Designing a nanobody against Paenibacillus HSP20

The site on this small heat shock protein from Paenibacillus posed a mixed chemical problem. Its strands and loops placed prolines and aromatic rings beside charged side chains and exposed backbone, so a binder had to cover nonpolar surface without leaving polar groups unpaired.

Target sequence: MNMKKVKEWMELANQCATGDFWGTIMDSNDQDDPLSTTPESWSPPVDIFSTSDETFILVELPGIRKEELDLTMIGDSLIIKGMKNNRIPIEDSILSERYTGTFERSIRLPYPVQWNTVSAKLAEGMLVLRFPLPLYREAKISVE

Starting nanobody: EVQLVESGGGLVQAGGSLRLSCVASGITYNLDNMAWYRQPPGNERDWVATILGGNTVYADSVKGRFTVSRDNAKNTLYLQMNSLEPEDTATYYCWDFRNEIWGQGTLVTVSS

Computed backbone of the complex, before any changes:
């Protein structure tokens, strides 16, 4: 075994702070390389675009219910967190390609956005966020 | 490897003008989703302007004085800054929304 490659794998695994790659290496007769089946943090696909009046953020979240979704704004970023679960218990599978587990995506907003101007709707596996362009927003302060 | 390099900063008197450049290397797409930010000394990074598709939006503090433009053939984003004020003193950064990377920054100092 090439010790230099083992060290490189160890350093990569330590950077991920998981250590789960060791289980695969310890089964040494298996040609499975954890890097070839590298666990991928699921990052939901995102589109951002604007019309003349609003900006839209579309996030693909198949199989996610709104109770499993956490949207927060921290600084100038939108943080999308959640848990992607199976609705049906899966004990034995012939093929397993779907991601399950926690996910988190950080999206830099295209300009500063006040949370109270954001409309968020989750339907048919799509999260749709809408908020106004800053140049067209008029803020009125009511004095009682 | 995608890199953004800002340039064109320097010392300028109040009321003056300066044009910043952000050269994007290693990309194969138009600069349609880019932003300018600035970080005044001792403060947090503030949003300045964004190109998002067909729209260009500006912070209220720079509207009418700053203009963003681009030359996709040169992979360069520009920030034209006119009527500069001492409050515009900051390190200016470009941001690429697609690759989620910052440039290294270029310092602008506006003297009164």
């Amino acid at each position: 075994m090439n010790m230099k490659k083992v060290k490189e794998w160890m350093e990569l695994a330590n950077q991920c702070a998981t250590g789960d790659f060791w289980g695969t290496i310890m089964d040494s007769n298996d040609q499975d390389d954890p890097l070839s089946t590298t666990p991928e943090s699921w990052s939901p696909p995102v589109d951002i675009f604007s019309t003349s009046d609003e900006t839209f953020i579309l996030v693909e979240l198949p199989g996610i219910r709104k109770e499993e979704l956490d949207l927060t704004m921290i600084g100038d970023s939108l943080i999308i967190k959640g848990m992607k679960n199976n609705r049906i218990p899966i004990e034995d599978s012939i093929l397993s390609e779907r991601y399950t587990g926690t996910f988190e995506r950080s999206i830099r907003l295209p300009y500063p956005v006040q949370w109270n101007t954001v409309s968020a709707k989750l339907a048919e596996g799509m999260l749709v966020l809408r908020f106004p362009l800053p140049l067209y927003r008029e803020a009125k302060i009511s004095v009682e | 490897e995608v890199q953004l390099v800002e340039s064109g900063g320097g010392l300028v008197q109040a009321g003056g003008s300066l044009r910043l450049s952000c050269v994007a290397s290693g990309i194969t797409y138009n600069l349609d989703n880019m932003a300018w930010y600035r970080q005044p000394p001792g403060n947090e990074r503030d949003w300045v302007a964004t190109i998002l598709g067909g729209n260009t939006v500006y912070a209220d503090s720079v509207k009418g004085r700053f203009t963003v433009s681009r030359d996709n053939a040169k992979n360069t984003l520009y920030l034209q800054m006119n009527s500069l004020e001492p409050e515009d003193t900051a390190t200016y950064y470009c941001w690429d929304f697609r690759n989620e990377i910052w440039g290294q920054g270029t310092l602008v100092t506006v003297s009164s």

Numbering runs sequentially along each chain and follows no antibody scheme. All structures were computed, and each statement about binding is a prediction drawn from the modelled interface, with nothing measured.

In the starting binder, framework Y37 and W102 and CDR3 W95 and F97 surrounded target R108. Framework W47 and CDR2 T50 hydrogen-bonded to the backbone of target P110, with CDR2 L52, N55 and V57 making contacts nearby. Each step altered the working design, the best found up to that point.

The L52W/F97Y variant, modelled with the target, was seemingly a weaker binder. W52 kept most of the leucine's packing and hydrogen-bonded to target S50, while Y97 bonded to the backbone of target L109. However, the pose shifted and binder N55 lost its bonds to target S50 and T51, so the larger side chains may have displaced as much as they added.

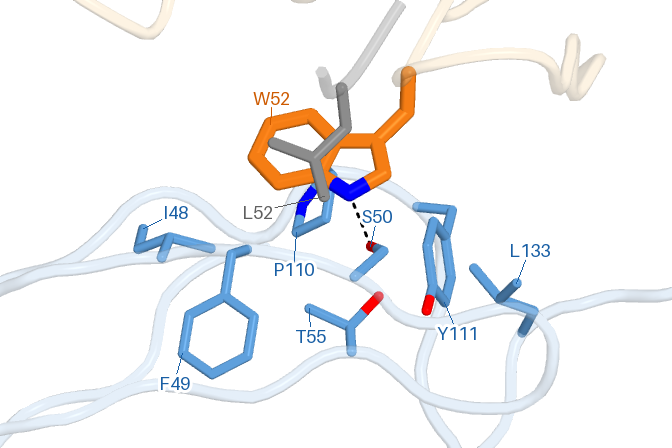
L52W near target I48, S50, T55 and P110, with the old side chain gray, the new one orange and target residues blue. The close-ups each come from a single predicted structure, whose polar contacts are dashed; the text counts only contacts that most of the models share.

Swapped into the working design, T56Q/R98Y impaired predicted binding. Neither position, in CDR2 and CDR3 respectively, touched the target consistently before or after, so the contacts did not explain the loss.

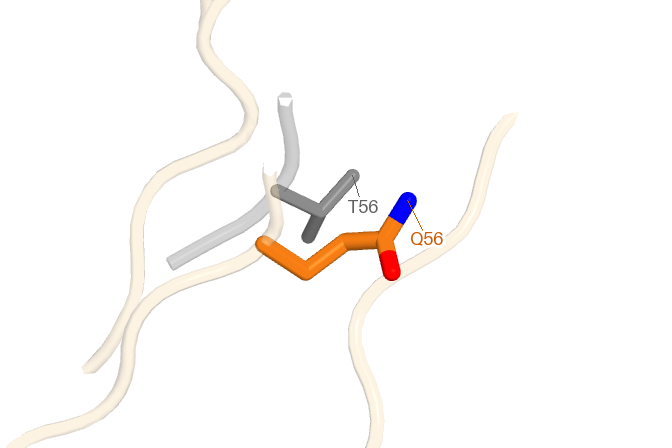
T56Q, with no target residue close enough to be drawn.

The binder with V57I/W95Q was predicted to fall far short of the working design. V57 had rested on target Y111 and P134, and W95 on target R108, but the variant could not be placed reliably. Losing the aromatic face against the arginine was one possible cause, and crowding by isoleucine another.

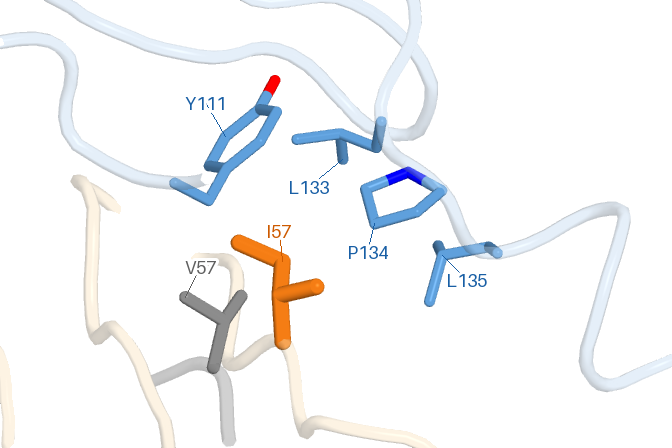
V57I beside target Y111, L133 and P134.

N55D/F97Y appeared detrimental to computed binding. N55 had bonded to target S50 and T51, and F97 had lain against target R108 and P110. Aspartate lacks asparagine's hydrogen-bond donor, which might have mattered, but the variant's pose was uncertain and the two substitutions could not be separated.

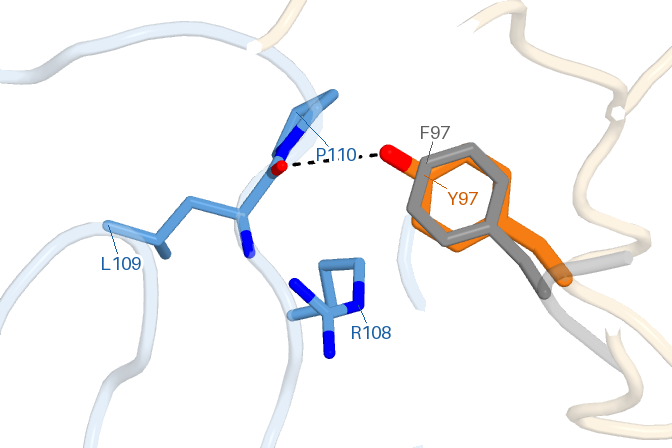
F97Y beside target R108, L109 and P110.

In the model, the G54A/W95F variant was seemingly a stronger binder, and it became the working design. F95 still packed on target R108. In CDR2, A54 gained a backbone-to-backbone hydrogen bond with target K140, and binder Y58 gained one with target Y136, suggesting strand-like pairing with the target's C-terminal stretch. Alanine's lower flexibility may have helped, although neither substitution was tested alone.

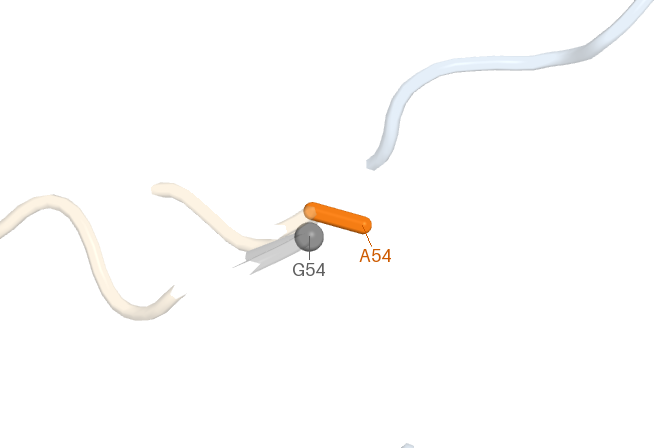
G54A, with the old binder laid onto the new pose and no target residue near enough to draw.

Introducing N55L boosted predicted binding, and it was carried forward. The asparagine's bond to the backbone of target T51 gave way to leucine packing on target A139, while binder V57 lost touch with target R137. Nonpolar contact with the C-terminal stretch was apparently worth more than that hydrogen bond.

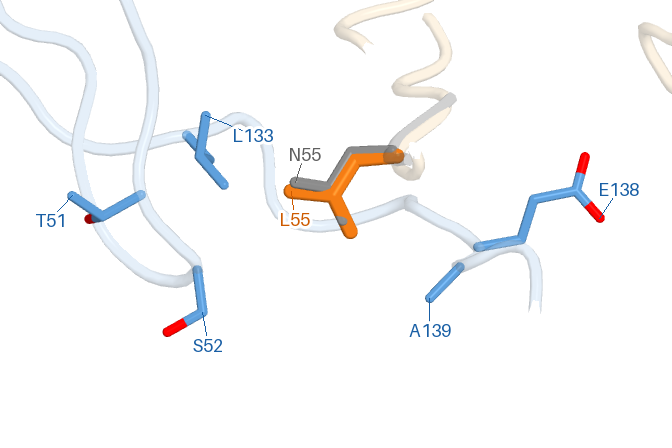
N55L among target T51, L133 and A139.

The binder with L55G/T56P was expected to underperform the working design. Glycine gave up the packing on target A139, and proline, which has no backbone NH, lost the backbone bond that T56 by then made with target E138. The pose shifted and the flanking bonds to target K140 and Y136 disappeared, as if the pairing had come unzipped.

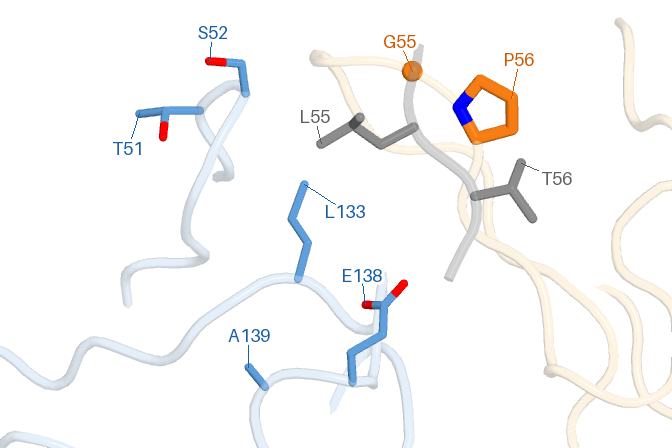
L55G/T56P near target L133, E138 and A139.

T56R appeared harmful to predicted binding. Arginine kept the backbone bond to target E138 and added packing on target E138 and K140. It also brought a positive charge close to that lysine, and repulsion plausibly outweighed the extra contact.

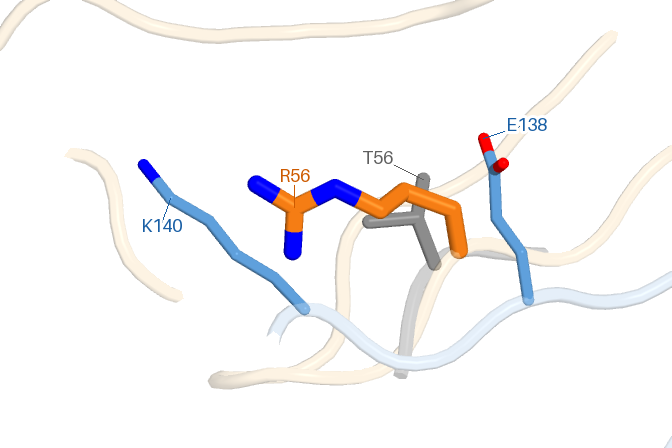
T56R beside target E138 and K140.

The modelled L55I/Y58N variant was seemingly a much weaker binder. I55 touched target L133 instead of A139. Y58 had packed on target Y136 and E138 and hydrogen-bonded to both, whereas N58 kept only the packing on Y136. Losing the tyrosine's contacts was a likely cause, although isoleucine may have contributed.

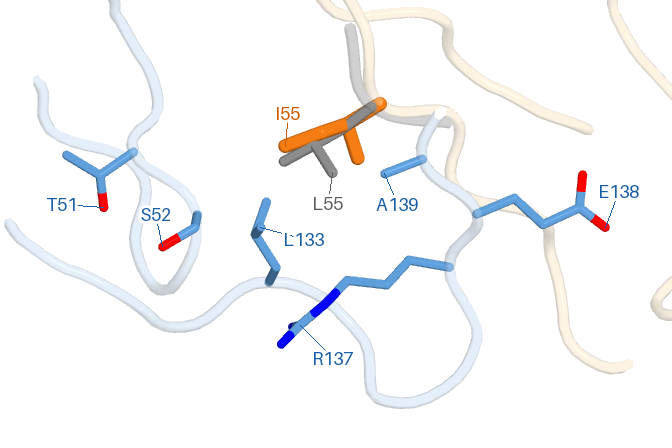
L55I near target L133, E138 and A139.

Placed in the working design, N33L/T56N improved predicted binding, and both substitutions were kept. N56 preserved the backbone bond to target E138 and added packing and a further hydrogen bond to it, as suits a neutral amide beside a glutamate. In CDR1, L33 grazed target I48, where asparagine had made no lasting contact, and binder L55 now reached target L133 too. The contacts pointed toward position 56, but the credit belonged to the pair.

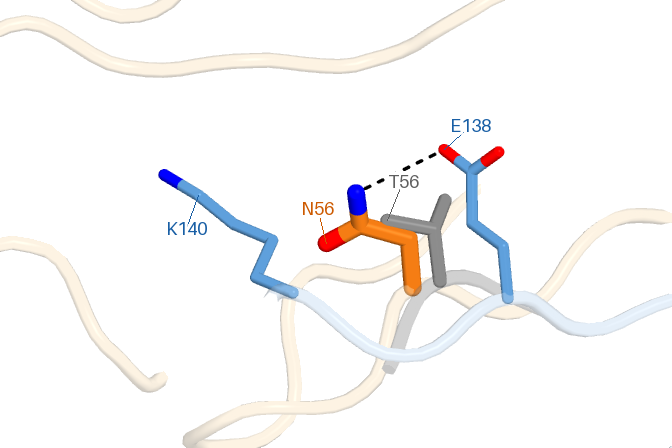
T56N beside target E138 and K140.

The binder with T50W/L52F was predicted to lag far behind the working design. T50 had bonded to and packed on target P110, and L52 had touched target S50 and P110. The new rings lay instead on another patch, including target F56 and V128, in a different pose. They were probably too bulky together for the original site.

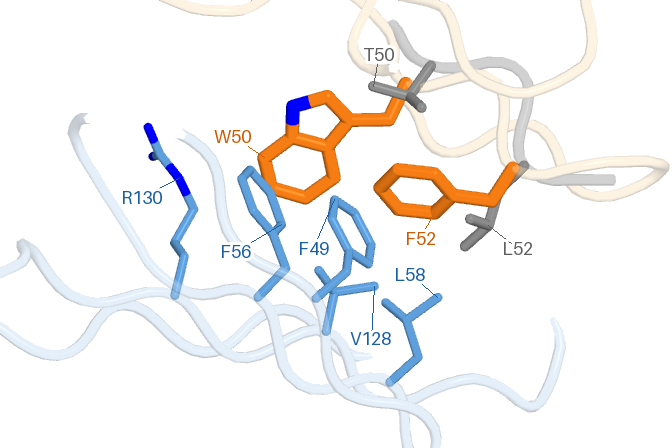
T50W/L52F near target F49, F56, L58, V128 and R130, with the old binder laid onto the new pose.

F95E/F97W appeared unfavorable for computed binding. E95 replaced ring packing with a salt bridge to target R108, and W97 bonded to that arginine's backbone and touched target I107. Yet position 97 no longer packed on target R108 or P110, and binder L52 also left P110. The polar gains evidently did not repay the lost packing.

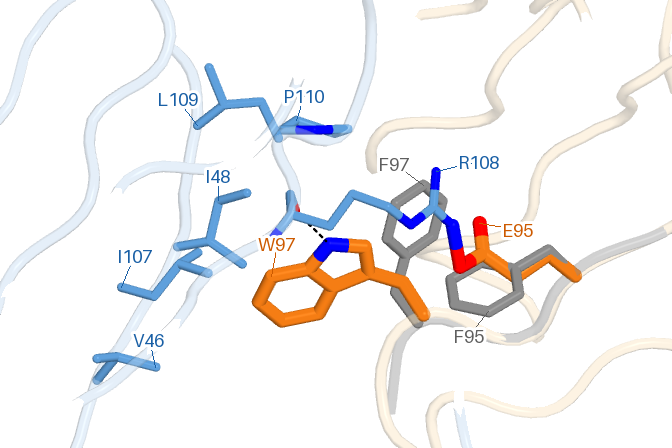
F95E/F97W near target I107, R108 and P110, with the old binder laid onto the new pose.

The F95L variant was seemingly no different as a binder in the model, and F95 was retained. Leucine only brushed target R108, and binder W102 lost its contact there. A ring at position 95 therefore seemed dispensable, at least with F97 in place.

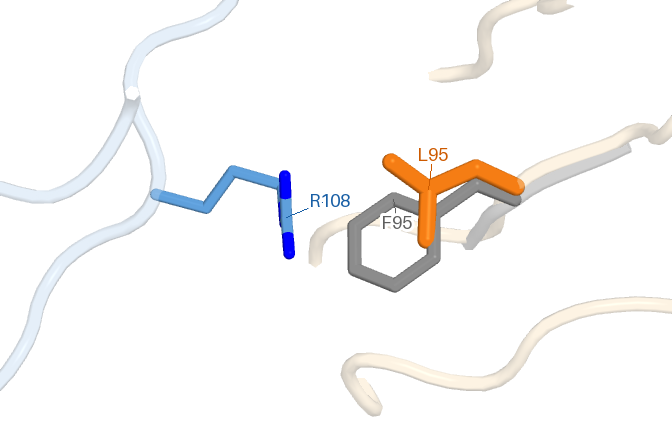
F95L beside target R108.

Introduced alone, T50L severely impaired predicted binding. Threonine had both packed on target P110 and bonded to its backbone, and the variant yielded no dependable pose. Leucine is larger and has no hydroxyl, so crowding, the missing bond or both could have been responsible.

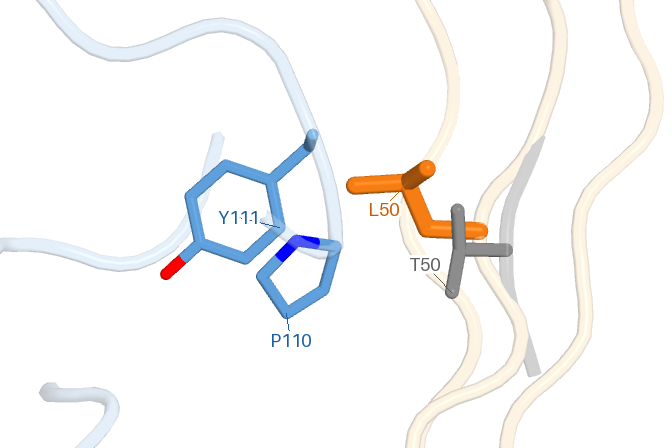
T50L near target P110 and Y111, with the variant laid onto the earlier pose.

The binder with L52H/F97A was expected to trail the working design by a wide margin. Both original side chains had packed on target P110, with L52 also on target S50 and F97 on target R108. A polar ring and a methyl group presumably covered this surface poorly, though the pose was too uncertain to tell.

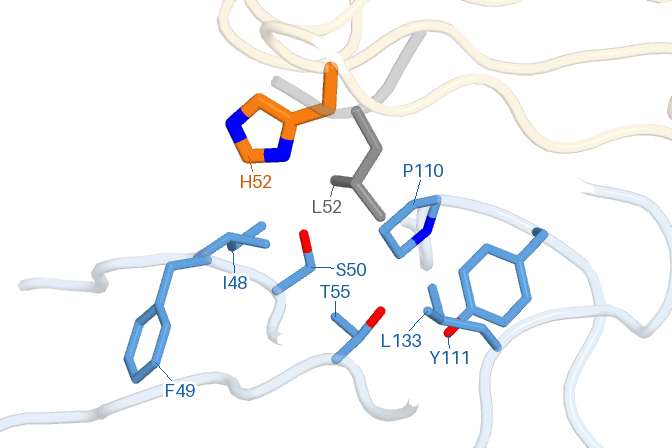
L52H near target I48, S50 and P110, with the variant laid onto the earlier pose.

T50Y/L52V appeared highly detrimental to predicted binding. Both positions had contacted target P110, and the model could not settle on a placement for the variant. As with tryptophan and leucine, a larger residue at 50 accompanied a large loss, though shortening L52 may have added to it.

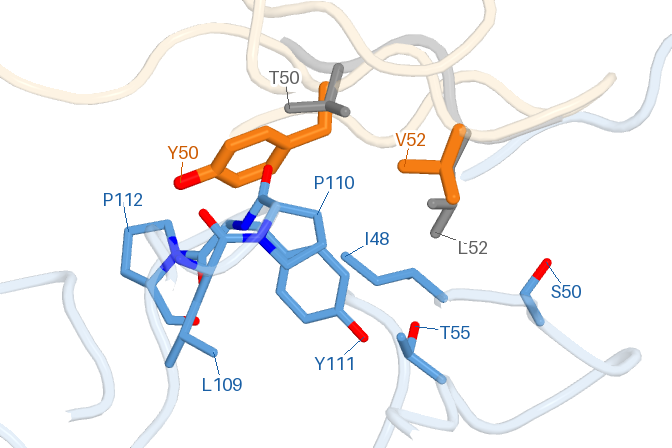
T50Y/L52V near target S50, P110 and Y111, with the variant laid onto the earlier pose.

The L33K/N56S variant was modelled as a much weaker binder. K33 lost the light touch on target I48, and S56 kept the backbone bond and packing with target E138 but lost the additional hydrogen bond. Binder L52 and L55 also came away from target S50 and A139, respectively. These small losses only partly explained so large a drop.

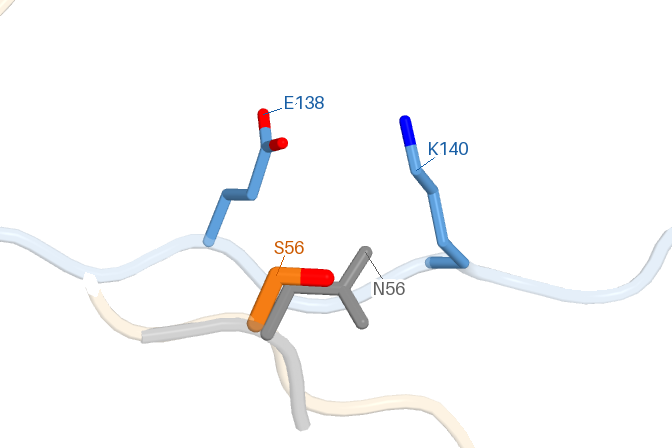
N56S beside target E138 and K140.

The best design overall carried N33L/G54A/N55L/T56N/W95F. It had a confidently modelled interface and was predicted to bind far better than the starting nanobody.

Final sequence: EVQLVESGGGLVQAGGSLRLSCVASGITYNLDLMAWYRQPPGNERDWVATILGALNVYADSVKGRFTVSRDNAKNTLYLQMNSLEPEDTATYYCFDFRNEIWGQGTLVTVSS

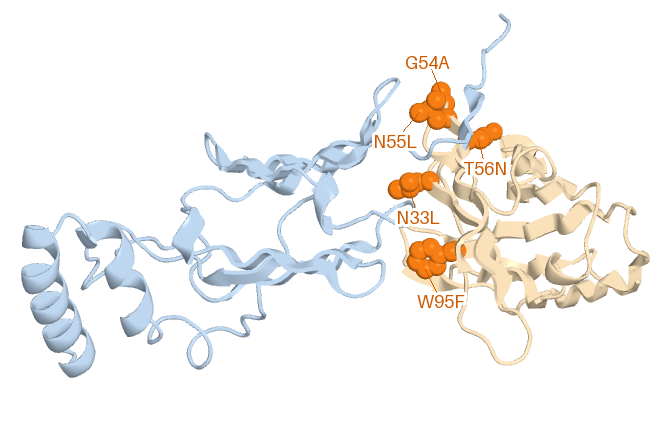
The final complex, with the target pale blue, the binder pale orange and side chains that differ from the start as orange spheres.

The predictions favored a binder that covered target R108 to P112 while pairing with target Y136 to K140. Around target P110, they favored a small hydroxyl-bearing threonine at binder position 50, leucine at 52 and phenylalanine at 97, with W47 on target Y111 and P112. Position 95, facing target R108, accepted phenylalanine or leucine. Along the C-terminal stretch, the preferred binder had alanine at 54, nonpolar leucine at 55, a neutral hydrogen-bonding asparagine at 56, valine at 57 and tyrosine at 58. Leucine at 33 was part of a gain but was never tested alone. The clearest things to avoid were replacing T50 with a larger residue and putting a positive charge at 56, near target K140. Paired substitutions also argued against interrupting the CDR2 backbone bonds or trading the packing on target P110 for polar contacts.